A tryptophan flanked by arginines and acidic side chains lies at the centre of a largely helical site on the target, a DUF3310 domain-containing protein from Brevibacillus. The binder is an antibody Fv. All structures and effects described here are predictions from a structural model, plausible but untested by experiment.

Target sequence: MKDEEIEQLRQATQDLEAKLDSFANGILERDQEINRLNEEIGRWQARLEDAVGRLAQYEAEKRSGSVDSIECIDAIFAATTGLTGGQAYSTGAAIEYLWRWSRKGGVEDLRKARWYIDRLIAELEVEAG

Starting design: VH: QVQLQESGPGLVKPSETLSLTCTVSGFSVSKYYNHWVRQAPGKGLEWLGVIDYSGYAYYNTPFTSRLTISVDTSKNQFSLKLSSVTAADTAVYYCARGTPYLLDHWGQGTLVTVSS VL: EIVLTQSPDFQSVTPKEKVTITCRASQSIFGFLHWYQQKPDQSPKLLIKHASKLESGIPSRFSGSGSGTDFTLTINSLEAEDAATYYCQQSLGPLLTFGQGTKLEIK

Numbering runs sequentially along each chain. Binder residues are marked VH or VL, and unmarked residues belong to the target. Initially, both chains meet the central Trp115, with VH extending over Arg114 and Asp118, and VL over Tyr89, Arg119 and Val126. Each step mutates the best design so far, called the template.

## Step 1: VL position 94

One would expect the VL Pro94 to Met variant to bind far more weakly than the template. The proline, in CDR-L3, rests against Trp115 and Tyr116, whereas the variant cannot be placed reliably on the target. The rigid ring may both shape the loop and fit these aromatics better than a long, flexible chain.

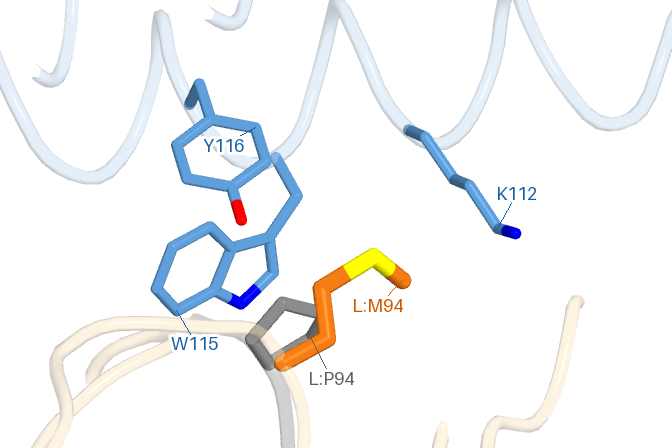
VL Pro94 to Met is overlaid on the earlier pose near Trp115 and Tyr116, with the old side chain gray, the new orange and target residues blue. The close-ups each come from a single predicted structure, whose polar contacts are dashed; the text counts only contacts that most of the models share.

## Step 2: VH 31 and 102, VL 32 and 93

Relative to the template, combining VH Lys31 to Arg, VH Leu102 to Gly, VL Phe32 to Tyr and VL Gly93 to Asp gives a poorer predicted binder. Of the original residues, only VL Phe32 makes substantial contact, with Gly86, Arg119 and Glu123. The variant has no dependable pose, and the loss cannot be assigned to one mutation.

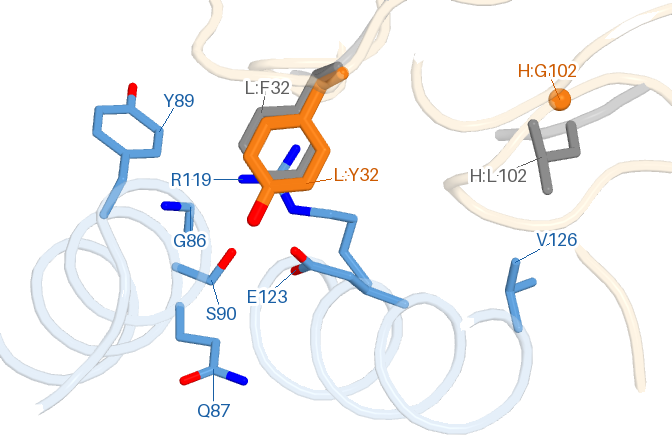
VL Phe32 to Tyr and VH Leu102 to Gly are overlaid on the earlier pose near Gly86, Glu123 and Val126.

## Step 3: VH 99 and 101, VL 32 and 93

VH Thr99 to Arg, VH Tyr101 to Asn, VL Phe32 to Tyr and VL Gly93 to Asp are evaluated together, and the prediction is favorable. All four enter the template.

In CDR-H3, VH Arg99 forms a salt bridge with Glu125, where threonine only grazed Ala122. VH Asn101 keeps the contact with Trp115 but gives up Arg119 and Ala122, while neighbouring VH Pro100 settles against Trp115 and Arg119. In CDR-L1, VL Tyr32 retains the ring's packing and adds hydrogen bonds to Ser90, Glu123 and the Gly86 backbone. VL Asp93 remains peripheral. No single mutation can be credited, and since both VL mutations also occur in step 2, the differing VH mutations probably separate the outcomes.

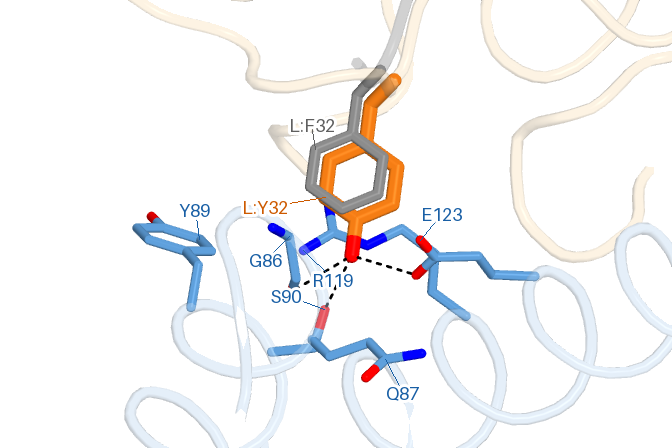
VL Phe32 to Tyr is shown with Gly86, Ser90, Arg119 and Glu123.

## Step 4: VL position 92

In our computational screen, VL Leu92 to Thr is predicted to leave binding about unchanged, so leucine stays. Both residues lie against Tyr89 and hydrogen-bond to Arg119 through the backbone, an interaction that needs no particular side chain. VL Asp93 gains hydrogen bonds to Tyr89 and Tyr116 without evident net benefit.

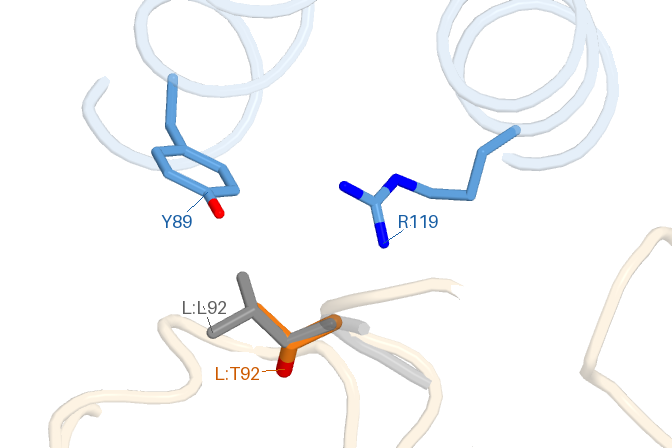
VL Leu92 to Thr is shown in the new pose beside Tyr89 and Arg119.

## Step 5: VL position 49

The VL Lys49 to Tyr variant would be expected to bind much more weakly than the template. This framework lysine leans on Val126, and with tyrosine no convincing pose emerges. A broad ring may not fit where a slender chain does, although the contacts hardly explain so large a loss.

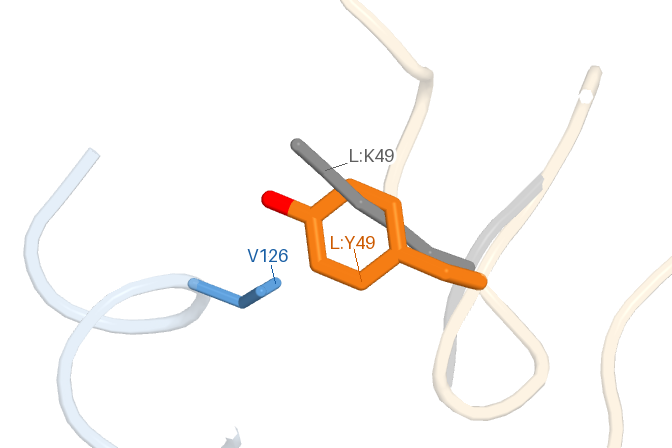
VL Lys49 to Tyr is overlaid on the earlier pose beside Val126.

## Step 6: VH position 58

VH Tyr58 to Asn yields a binder predicted to be roughly equivalent to the template, and is not retained. This CDR-H2 tyrosine initially bonds to the Arg111 backbone, but in the current template it only brushes Arg111 and Lys112. Asparagine makes no lasting contact, and there is apparently little to lose.

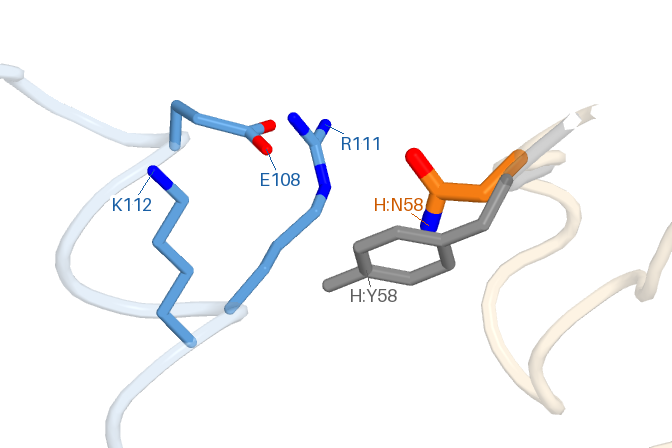
VH Tyr58 to Asn is shown with Glu108, Arg111 and Lys112.

## Step 7: VH position 54

For VH Ser54 to Lys, the computed effect on binding is unfavorable. The CDR-H2 serine hydrogen-bonds to Arg114, whereas lysine merely lies against it. The likely cost is the lost bond, together with a positive charge placed beside another.

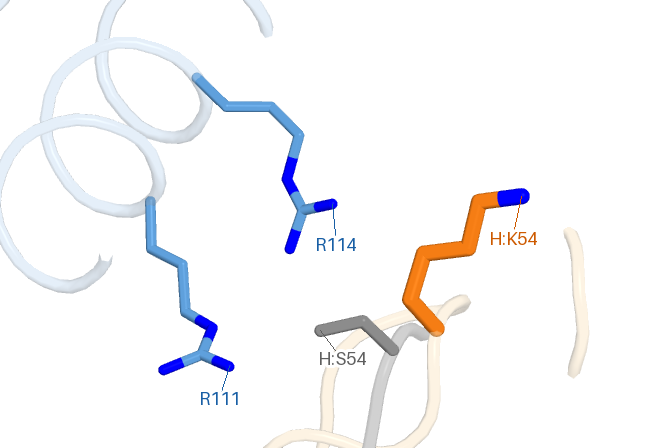
VH Ser54 to Lys is shown with Arg111 and Arg114.

## Step 8: VL position 30

VL Phe30 to Ser is predicted to weaken binding. The CDR-L1 phenylalanine covers Gly85, Gly86 and Tyr89, where the glycines leave backbone accessible to a flat ring. Serine scarcely reaches them and misses Tyr89. Although the VL Leu92 backbone gains a hydrogen bond to Tyr116, VL Lys49 loses Val126 and VL His50 loses Glu123 and Val126, suggesting that the ring helps seat VL as a whole.

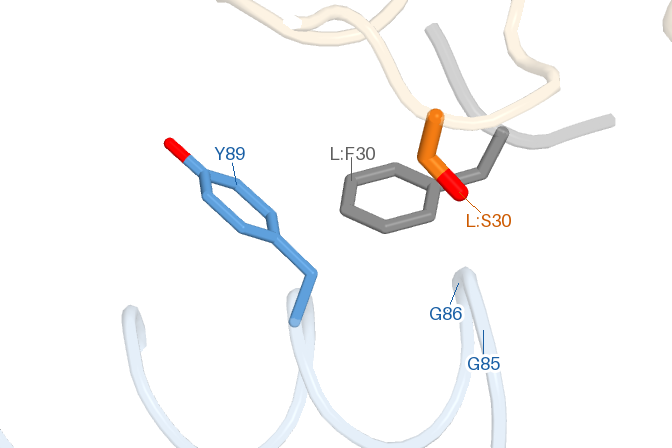
VL Phe30 to Ser is shown with Gly85, Gly86 and Tyr89.

## Step 9: VH position 52

One would expect VH Asp52 to Gln to loosen binding. The CDR-H2 aspartate forms a salt bridge with Arg114, while neutral glutamine only skims Arg111 and Arg114. Together with step 7, this suggests that Arg114 prefers short, oxygen-bearing partners and a negative charge.

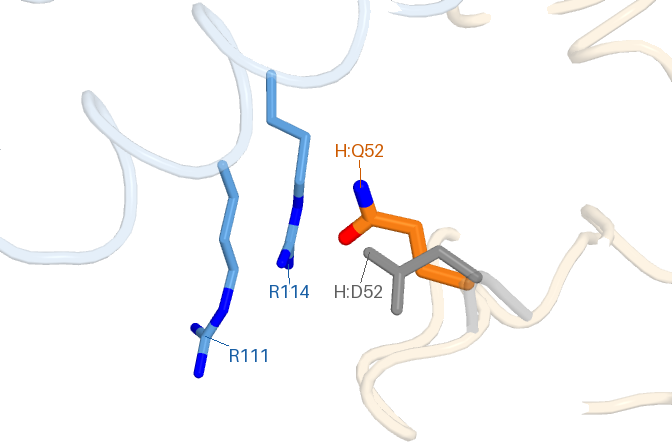
VH Asp52 to Gln is shown in the new pose beside Arg111 and Arg114.

## Step 10: VH 54 and 56, VL 32 and 93

Together, VH Ser54 to Gln, VH Tyr56 to Asn, VL Tyr32 to His and VL Asp93 to Trp make a far poorer predicted binder. They replace the side chains that hydrogen-bond from VH Ser54 to Arg114, from VH Tyr56 to Glu108, and from VL Tyr32 to Gly86, Ser90 and Glu123, while adding bulk near Trp115. The variant's placement is uncertain, and the individual effects cannot be separated.

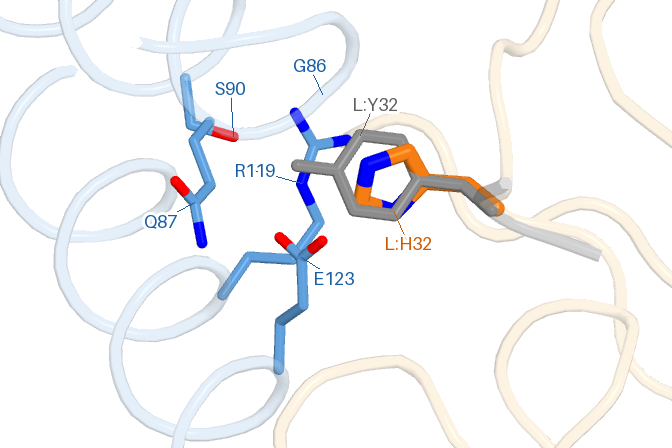
VL Tyr32 to His is overlaid on the earlier pose near Gly86, Ser90 and Glu123.

## Step 11: VH position 33

VH Tyr33 to Val is evaluated for its effect on binding, and the prediction is strongly unfavorable. The CDR-H1 tyrosine presses against Trp115 and Asp118 and hydrogen-bonds to the latter. Valine has neither the reach nor the hydroxyl, which plausibly explains why the variant finds no well-defined pose.

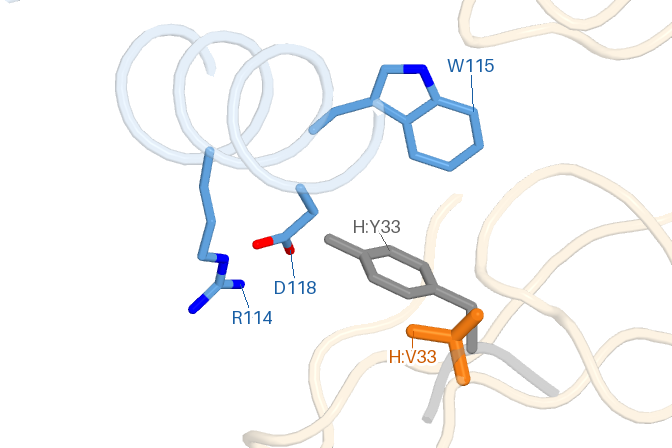
VH Tyr33 to Val is shown with Arg114, Trp115 and Asp118.

## Step 12: VL position 50

In our screen, VL His50 to Ile is predicted to strengthen binding, and it joins the template. This CDR-L2 position contacts Glu123 and Val126 both before and after, so the gain involves no new partner. An aliphatic side chain may simply match the valine and the glutamate's methylene groups better than a polar imidazole does.

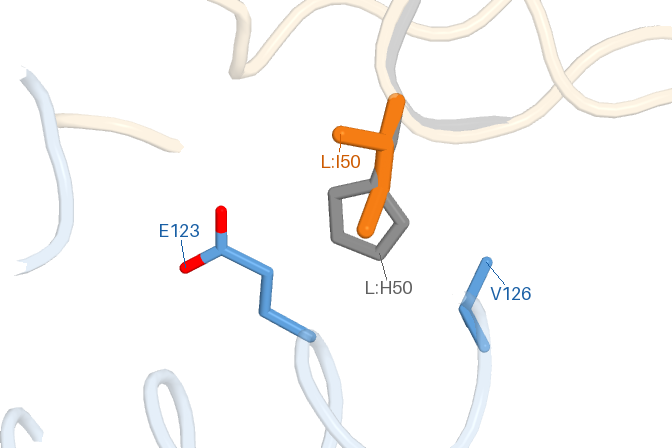
VL His50 to Ile is shown in the new pose beside Glu123 and Val126.

## Step 13: VL position 91

One would expect the VL Ser91 to Asp variant to bind more tightly, and it becomes the template. In CDR-L3, a backbone hydrogen bond to Arg119 gives way to a salt bridge with the same residue. VL Asp93 also gains hydrogen bonds to Tyr89 and Tyr116, but these appear in step 4 without net benefit, making the charge pair the likelier cause.

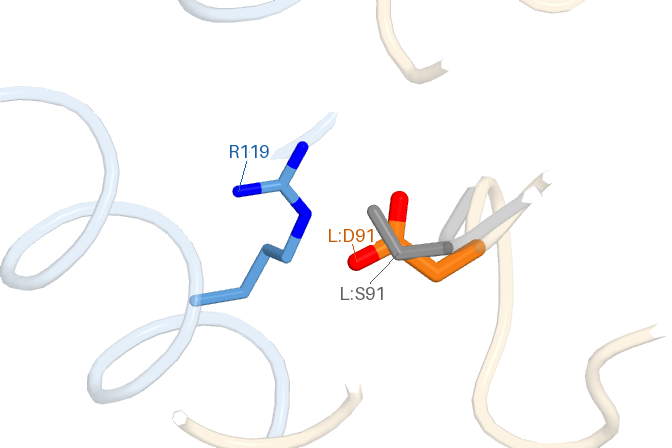
VL Ser91 to Asp is shown with Arg119.

## Step 14: VH 33 and 56, VL 92 and 94

Relative to the template, VH Tyr33 to Trp, VH Tyr56 to Trp, VL Leu92 to Ser and VL Pro94 to Leu jointly give a weaker modelled binder. VH Trp33 still meets Trp115 and bonds to Asp118, but no longer packs against the aspartate. VH Trp56 trades the Glu108 hydrogen bond for packing.

In CDR-L3, VL Ser92 leaves Tyr89, VL Leu94 leaves Tyr116, and VL Asp93 loses its bonds to both. New hydrogen bonds from VH Asn101 to Trp115 and from the VL Ser92 backbone to Arg119 apparently do not compensate, though no mutation can be singled out.

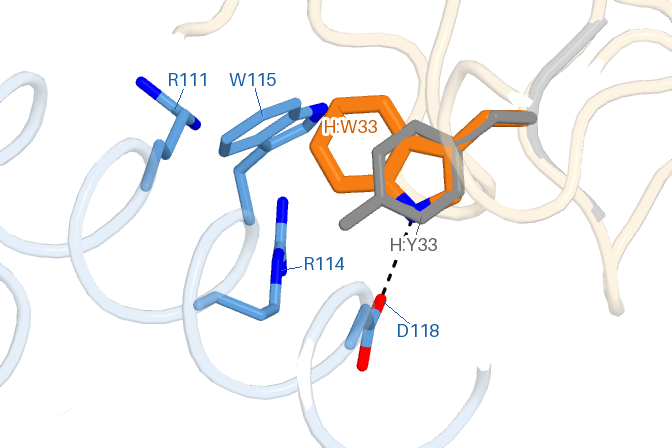
VH Tyr33 to Trp is shown in the new pose beside Arg114, Trp115 and Asp118.

## Step 15: VH position 56

For VH Tyr56 to Phe, the predicted effect is about neutral, and tyrosine stays. Phenylalanine gives up the hydrogen bond to Glu108 but lies against both Glu108 and Arg111, suggesting that the hydroxyl at this CDR-H2 position is dispensable.

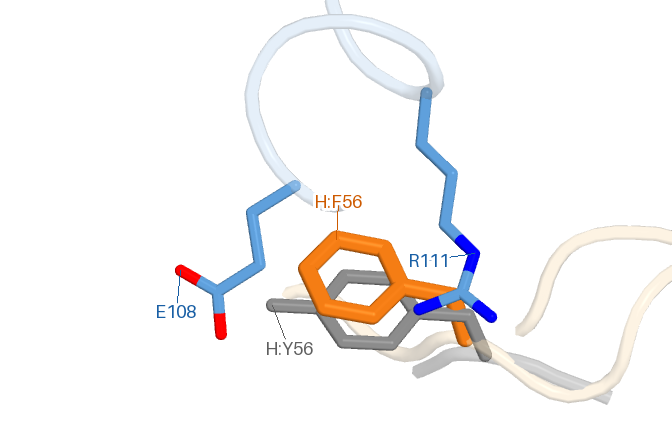
VH Tyr56 to Phe is shown with Glu108 and Arg111.

## The resulting interface

The best design is the template from step 13, carrying VH Thr99 to Arg, VH Tyr101 to Asn, VL Phe32 to Tyr, VL His50 to Ile, VL Ser91 to Asp and VL Gly93 to Asp. It is predicted to bind far better than the starting design, with moderate confidence in the modelled interface.

Final design: VH: QVQLQESGPGLVKPSETLSLTCTVSGFSVSKYYNHWVRQAPGKGLEWLGVIDYSGYAYYNTPFTSRLTISVDTSKNQFSLKLSSVTAADTAVYYCARGRPNLLDHWGQGTLVTVSS VL: EIVLTQSPDFQSVTPKEKVTITCRASQSIFGYLHWYQQKPDQSPKLLIKIASKLESGIPSRFSGSGSGTDFTLTINSLEAEDAATYYCQQDLDPLLTFGQGTKLEIK

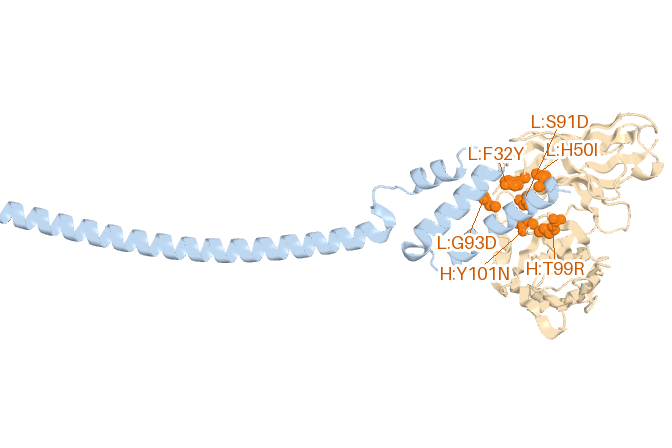
The final complex is shown with the target pale blue, the binder pale orange and the mutated side chains as orange spheres.

The predictions favor a binder that surrounds Trp115 with rings and pairs the nearby charges. VH Tyr33, VH Pro100 and VL Pro94 form the centre. Aspartates at VH 52 and VL 91 meet Arg114 and Arg119, with a small hydrogen-bonding residue at VH 54 in support. At the edges, the model prefers an aromatic ring at VL 30 over the glycines, and an aliphatic residue at VL 50 alongside VL Lys49 at Val126. VH Arg99 and VL Tyr32 add polar links to Glu125 and Glu123, although their benefit is seen only in combination.

VH 58 tolerates asparagine, VH 56 phenylalanine and VL 92 threonine. The predictions argue against replacing the rings at VH 33 or VL 30 with small side chains, exchanging VL Pro94 for a longer one, putting tyrosine at VL 49, and either removing the negative charge or adding a positive one beside Arg114.